The target is a LysR family transcriptional regulator from Hyphomicrobiales, possibly a single domain of it.

Target sequence: MIEPGARSRRRVVVDAARVVTFMGPELAVYGTPNMLFDVEMSCRDLLKESLGSDQDSVGVKVELTHSGAAVIGMGITIDVEVVAVQERTVTFSAAVLAGSSEIGKVIHQRAIVSTDRLKAKILRMLDELASSSVSEAP

Starting minibinder sequence: GKLDASVTYDPKTDTLTIKLEYKNFDPDDDDDFAFDPFLKFDDDGYFSVYYFSGGKLIEVVYKIKQ

The predicted pose of the binder on its target:
Amino acid sequence: MIEPGARSRRRVVVDAARVVTFMGPELAVYGTPNMLFDVEMSCRDLLKESLGSDQDSVGVKVELTHSGAAVIGMGITIDVEVVAVQERTVTFSAAVLAGSSEIGKVIHQRAIVSTDRLKAKILRMLDELASSSVSEAP
Amino acid sequence: GKLDASVTYDPKTDTLTIKLEYKNFDPDDDDDFAFDPFLKFDDDGYFSVYYFSGGKLIEVVYKIKQ
Repeated sequence: MIEPGARSRRRVVVDAARVVTFMGPELAVYGTPNMLFDVEMSCRDLLKESLGSDQDSVGVKVELTHSGAAVIGMGITIDVEVVAVQERTVTFSAAVLAGSSEIGKVIHQRAIVSTDRLKAKILRMLDELASSSVSEAP
Repeated sequence: GKLDASVTYDPKTDTLTIKLEYKNFDPDDDDDFAFDPFLKFDDDGYFSVYYFSGGKLIEVVYKIKQ
């Protein structure tokens, strides 16, 4: 079982897939949506290391602050630590750095779920889509 | 389960704060279906939070100052 104090570190490089451009292409920066996704995957992957093949997790709580910019080509470091463990939930604290500068902080909580139940829910959604005889992207 | 969401911007510190929480999520209820919420900015500076509720994708749109 995962314990408080478990840690992971992930590094990503800001590229065109990890920016927001609404201020113009010359002002492209690492986006808040990208930060949330990178942190969620870091937390999920750390927790999954301690789960059986019949379990996964889903995010149920986020408190994210985004306080600094990073441009294409910069390295982003995501440091995750487990800070609390309950029967079916795990709480993470994450720091997001661009170089040595902290640009984000995240408190994240994930609920442990059955893979079989999650798969069944997904398969029902896919079956309903196929029954409409129209294939559309979400 | 329903997602509570708030998005705030503090111009004094140039800091965006986002709080998301699924209320009353029950992983054992076949009708209580959640995946990780995700975010999207659009070209006009609107900010969207996406999540699943009752098997449907829900979009909540916020206007924030950048």

All structures and binding effects described here are computed, not measured.

The first trial changes the binder's Leu16 to Gln, Lys19 to Leu, Leu39 to Ala and Gly45 to Val. Provided these mutations are present, its hold on the target is predicted to loosen. In the starting design, our reference, Leu16 lies on the binder's second strand, hydrogen bonding through its backbone to target His66 and resting against Thr32. Nearby Lys19 meets target Glu63. In the binder's loops, Leu39 covers target Thr32, Pro33 and Leu36, while Gly45 grazes Phe22. The variant cannot be placed reliably, so lost nonpolar contact is only a possible cause.

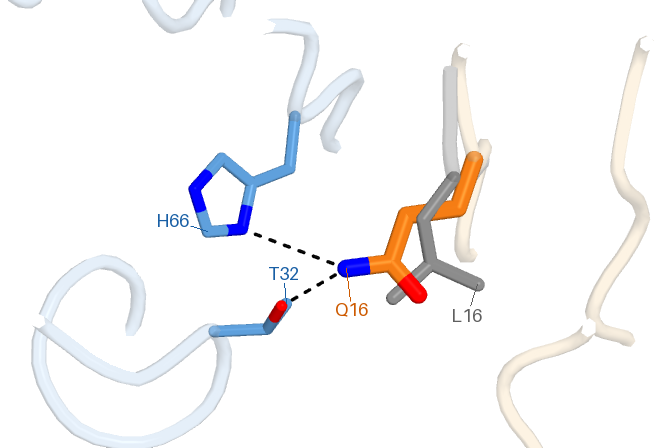
Leu16 to Gln beside target Thr32 and His66, with the old side chain gray, the new one orange and target residues blue. Dashes in these pictures mark polar contacts in a single prediction; the discussion ignores those that don't recur across predictions.

Trial 2 combines Leu16 to Val with Ala34 to Lys, and the predicted call is worse binding. Valine keeps the backbone bond to target His66 but no longer packs against Thr32. Loop position 34 trades a faint contact with target Val58 for one with Lys121, a like charge. The binder's Asp36, Leu39 and Phe41 also lose packing, and either mutation could be responsible.

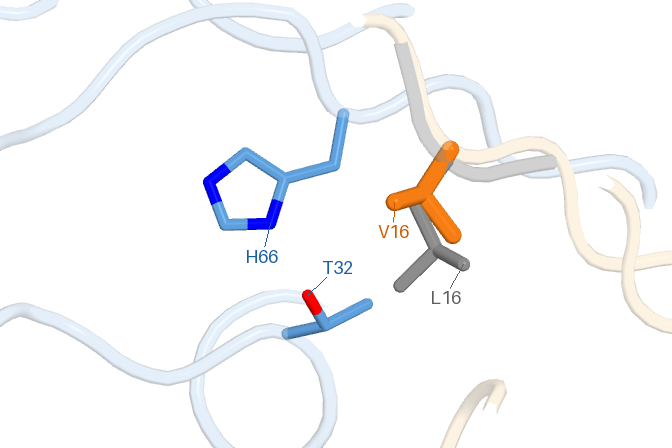
Leu16 to Val, with target Thr32 and His66.

In trial 3, the form carrying Asp36 to Asn and Phe41 to Ile is predicted to grip the target about as tightly as the reference. The binder's loop residue Asp36 forms a salt bridge with target Arg110 and a hydrogen bond to the Gly59 backbone, but sits near negatively charged Glu40. Neutral asparagine only brushes these residues, perhaps shedding attraction and repulsion together. On the binder's third strand, Ile41 retains target Phe22 and Pro33 while losing Val20.

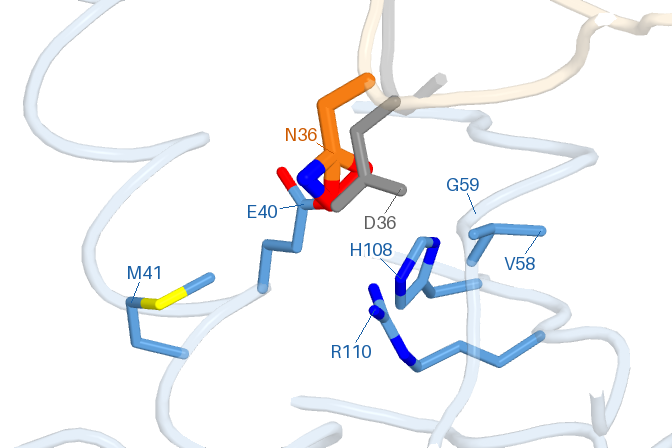
Asp36 to Asn among target Glu40, Gly59 and Arg110.

Trial 4, Phe35 to Tyr with Pro37 to Lys, yields essentially no change in computed affinity. In the binder's loop, Phe35 rests on target Leu118 and Ile122, which the more polar tyrosine merely skims. Lys37 makes a hydrogen bond to the backbone of target Gly59, which proline only grazed. The gain may offset the loss.

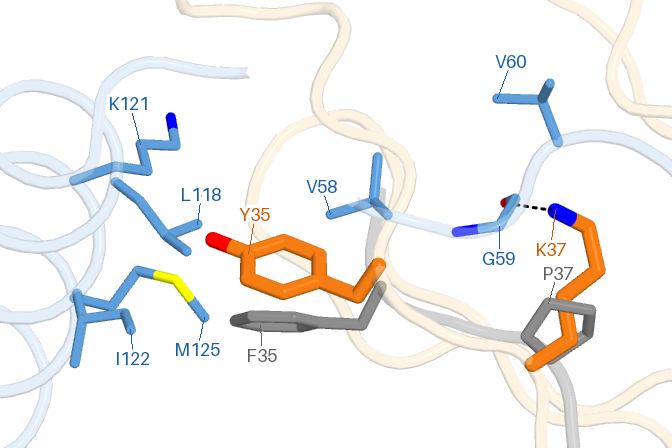
Phe35 to Tyr and Pro37 to Lys, near target Gly59, Leu118 and Ile122.

Trial 5 introduces Tyr50 to Lys and Phe52 to Tyr, and affinity is estimated to be higher than that of the reference. Both lie on the binder's fourth strand. Position 50 has no lasting target contact in either form, and either ring at 52 lies against target Met125. The contacts do not explain the gain. Both mutations are carried into the new reference.

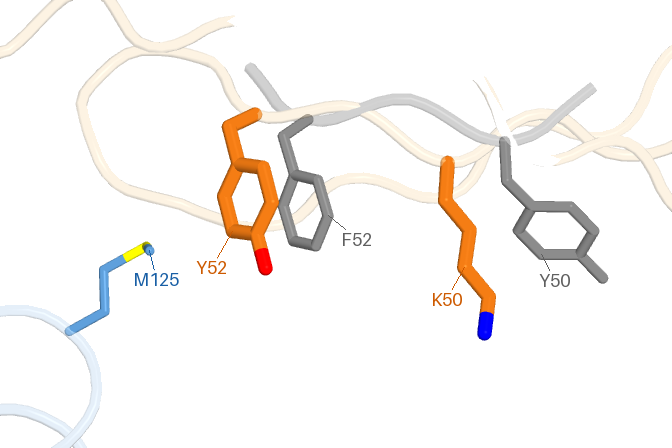
Phe52 to Tyr and Tyr50 to Lys, with target Met125.

In trial 6, Leu20 to Arg with Asp36 to Gly is expected to weaken binding greatly. The binder's Leu20 pairs its backbone with target Val62 and packs against that side chain. Arginine brings a charge to this nonpolar spot, while glycine removes the salt bridge to target Arg110 and adds loop flexibility. No dependable model of the complex emerges to separate these effects.

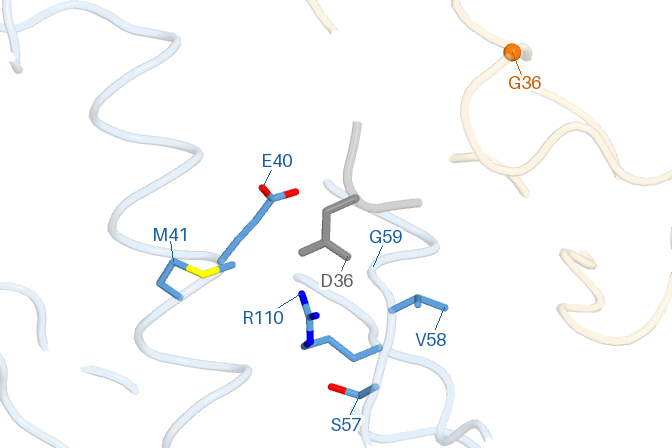
Asp36 to Gly, laid onto the earlier design's pose, near target Glu40, Gly59 and Arg110.

With Tyr22 to Phe and Asp32 to Gln, in trial 7, the binder's predicted hold stays about the same. Its strand residue Phe22 keeps both the backbone bond and the packing with target Val60, suggesting that the hydroxyl is dispensable. Loop position 32 bonds to target Lys121 through its backbone, which glutamine does equally well. The binder's Leu20 and Phe25 lose some packing without evident cost.

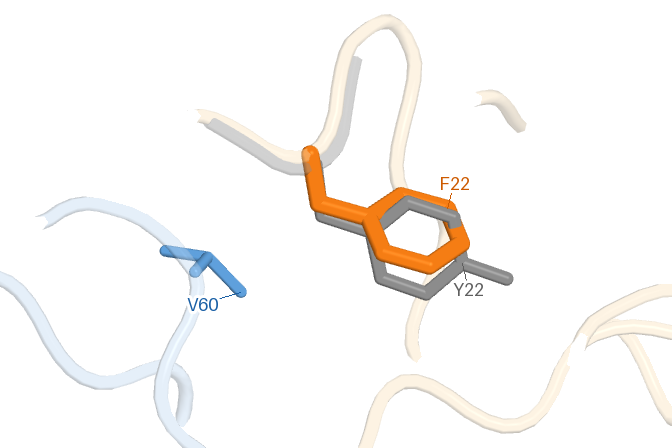
Tyr22 to Phe against target Val60.

Trial 8 pairs Leu16 to Asn with Ile18 to Met, and the predicted call is much worse binding. In the reference, these binder residues make backbone bonds to target His66 and Leu64 and pack against Thr32 and Leu64, respectively. Asparagine favors strands less than leucine, and methionine is more flexible than isoleucine. Either might unsettle the pairing, though the variant's placement is too uncertain to tell.

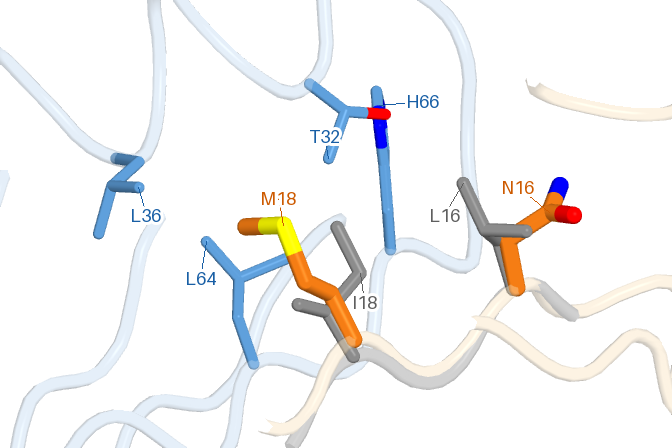
Ile18 to Met and Leu16 to Asn, with target Thr32, Leu36, Leu64 and His66.

The form in trial 9, with Leu16 to Val and Glu21 to Arg, is modelled as gripping less tightly. Valine again keeps the bond to target His66 and loses Thr32. The binder's strand residue Glu21 lies against the oppositely charged target Lys61, which arginine hardly reaches. Charge repulsion plausibly contributes, although valine is common to this trial and trial 2.

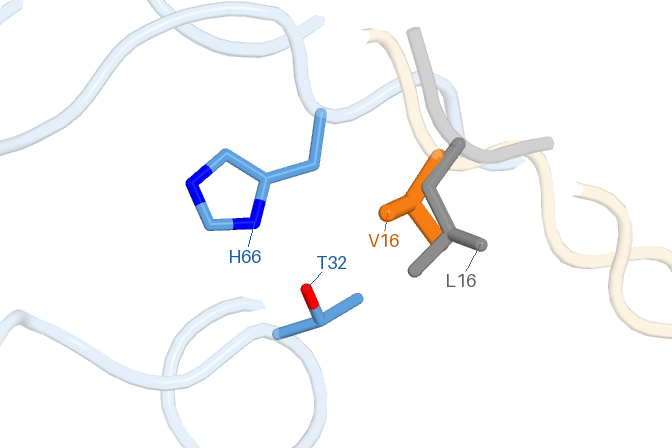
Leu16 to Val beside target Thr32 and His66.

Trial 10, Leu16 to Lys with Phe35 to Leu, gives little change in predicted affinity. Lysine also preserves the backbone bond to target His66 while giving up Thr32, so losing that packing need not be costly. The binder's Phe35 only grazes target Gly59 in the current reference, leaving little to lose when leucine makes no persistent contact.

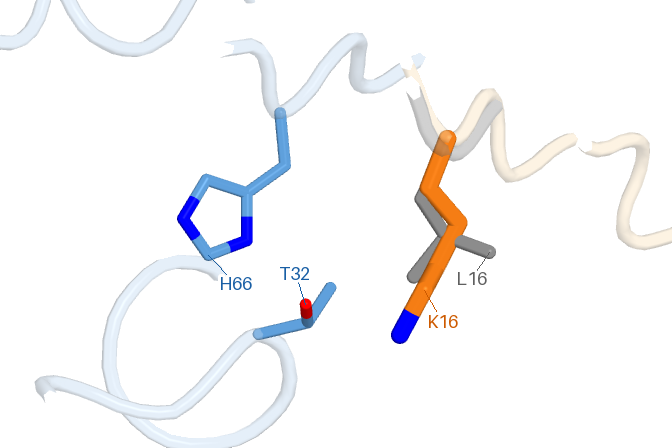
Leu16 to Lys, with target Thr32 and His66.

Trial 11 makes Ile18 to Phe and Asp28 to Ile, and affinity is estimated to be lower than that of the reference. The binder's Phe18 keeps its contacts with target Leu64 and extends to Leu36 and Val62, but its strand neighbors Leu20 and Tyr22 lose packing. In the loop, Asp28 forms a salt bridge with target Arg88 and a backbone bond to Arg117. Isoleucine makes neither, and the binder's Asp30 loses its bridge to Arg117 too. These losses may outweigh the larger ring's new contacts.

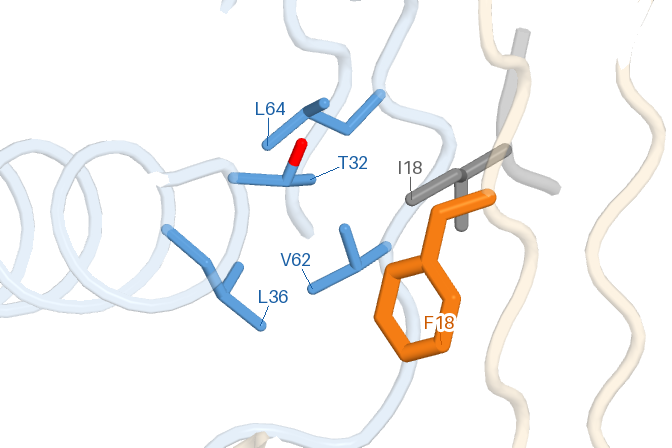
Ile18 to Phe among target Thr32, Leu36, Val62 and Leu64.

In trial 12, Leu20 to Gly with Asp32 to Glu is expected to weaken binding sharply, and no trustworthy bound arrangement is found. Glycine leaves no side chain to meet target Val62 and is a poor strand former. Glutamate keeps the charge at binder position 32, whose backbone bond to target Lys121 already survived glutamine. Position 20 is therefore the likelier cause.

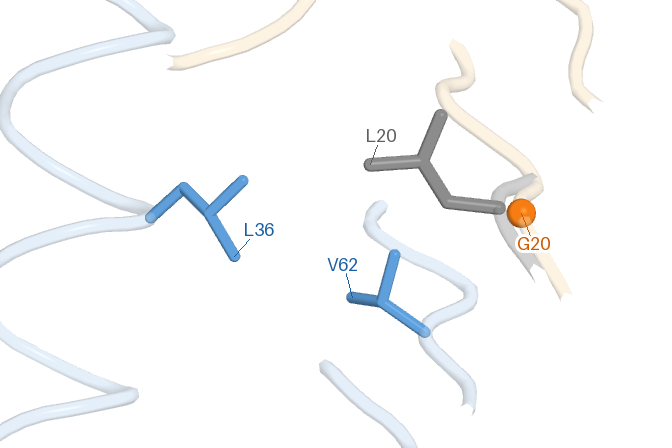
Leu20 to Gly near target Leu36 and Val62.

Once trial 13 introduces Ile18 to Ala and Phe41 to Ser, the predicted hold loosens. Alanine keeps the backbone bond to target Leu64 but loses the side-chain packing. Small, polar serine scarcely touches the patch around target Thr32 and Pro33 that Phe41 covers in the reference. A new salt bridge from binder Lys19 to target Glu63 apparently cannot replace the lost nonpolar contact.

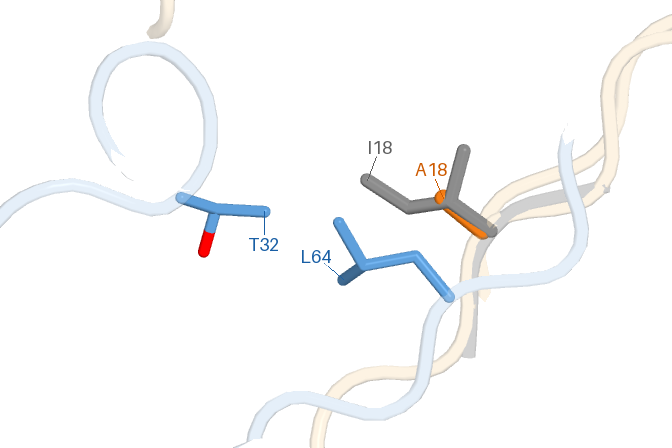
Ile18 to Ala, with target Thr32 and Leu64.

Trial 14 joins Leu57 to Phe with Glu59 to Arg, and the predicted call is better binding. Neither original residue, both on the binder's fifth strand, contacts the target consistently. Phe57 reaches Met125, Glu128 and Leu129 on a target helix, while Arg59 stays clear. The binder's Asp26 and Pro27 gain backbone bonds to target Lys121, although Asp36 loses its bridge to Arg110. The ring's added reach is the likely benefit, but it is not tested alone. Both mutations enter the reference.

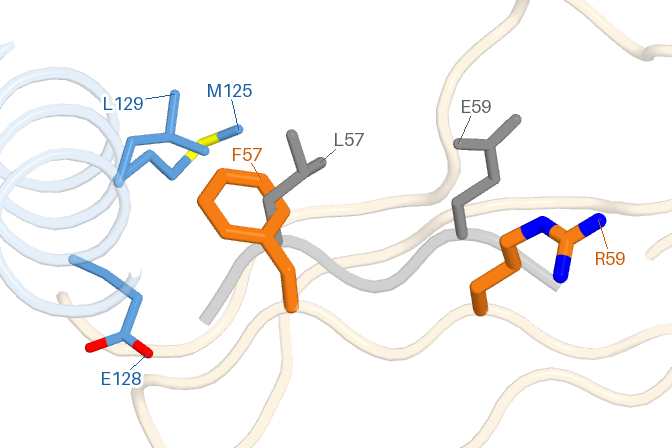
Leu57 to Phe and Glu59 to Arg, with target Met125, Glu128 and Leu129.

In trial 15, the form with Leu16 to Val, Lys19 to Leu, Phe25 to Ile and Phe57 to Met is predicted to grip far less tightly. The binder's loop residue Phe25 normally nestles among target Val58, Val60, Ala111 and Val113. This variant removes that ring and the one facing the Met125 helix, and alters the strand residues meeting target Thr32 and Glu63. Reduced packing is a reasonable guess, but the complex cannot be modelled with confidence.

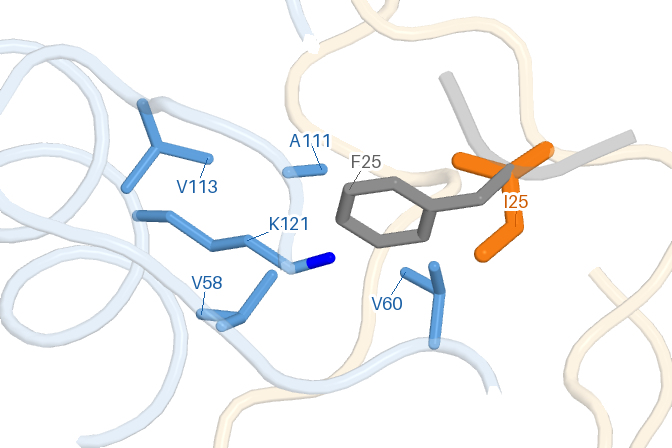
Phe25 to Ile among target Val58, Val60, Ala111, Val113 and Lys121.

Trial 16 combines Leu20 to Ile, Ala34 to Pro, Asp36 to Thr and Tyr62 to Lys, giving a large gain in computed affinity. Isoleucine, a good strand former, keeps the backbone bond to target Val62 and restores packing that Leu20 lacks in this reference. Pro34 contacts target Val58 and Gly59, where alanine met Val58 and Val60, and may stiffen the binder's loop. Thr36 lightly touches target Glu40, replacing an aspartate that had lost its contacts. Position 62, on the binder's fifth strand, stays away from the target. No single mutation can take the credit, and all four are kept.

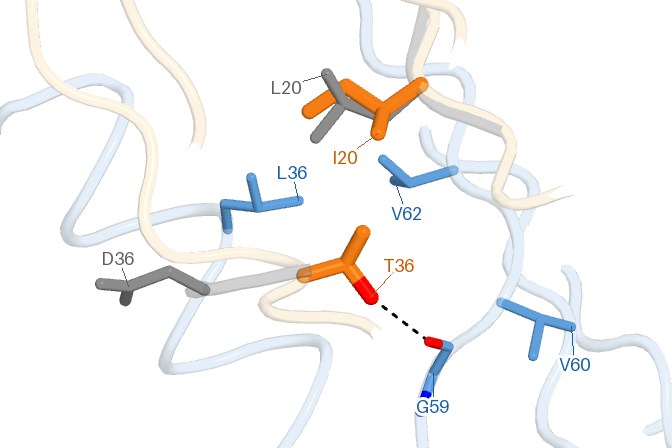
Leu20 to Ile and Asp36 to Thr, with target Leu36, Gly59, Val60 and Val62.

This variant is the best overall, with a confidently modelled interface and far stronger predicted binding than the start. It carries the mutations of trials 5, 14 and 16.

Final sequence: GKLDASVTYDPKTDTLTIKIEYKNFDPDDDDDFPFTPFLKFDDDGYFSVKYYSGGKFIRVVKKIKQ

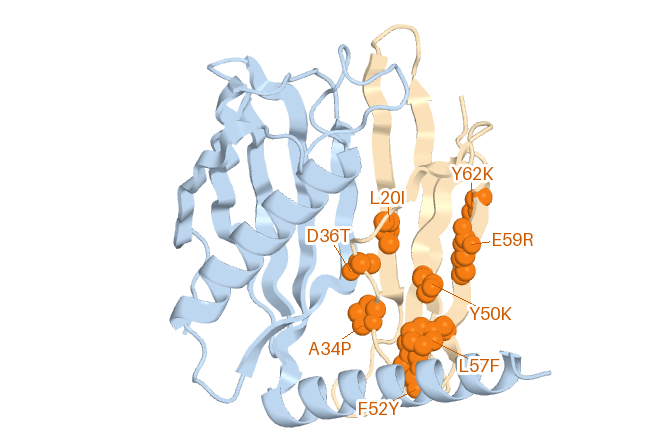
The final complex, with the target pale blue, the binder pale orange and side chains that differ from the start as orange spheres.

The predictions favor a binder strand whose positions 16, 18, 20 and 22 pair with the backbone of target His66, Leu64, Val62 and Val60. Isoleucine suits 18 and 20, and either tyrosine or phenylalanine suits 22. Position 16 accepts leucine or lysine. Binder Lys19 and Glu21 complement the charges of target Glu63 and Lys61.

Around this strand, the favored design places Phe25 by target Val58 and Val60, a bulky nonpolar residue at 41 over Pro33, and Phe33, Tyr52 and Phe57 along the Met125 helix. Its loop aspartates 28, 30 and 31 meet target Arg88, Arg117 and Arg124, while Pro34 rests on Val58. Binder position 36 needs no charge.

Although mutations were tried only in combination, the predictions argue against glycine or arginine at binder position 20, valine, asparagine or glutamine at 16, and replacing Ile18. They also disfavor a positive charge facing target Lys61, losing the acid at binder position 28, or giving up the rings at 25 and 57.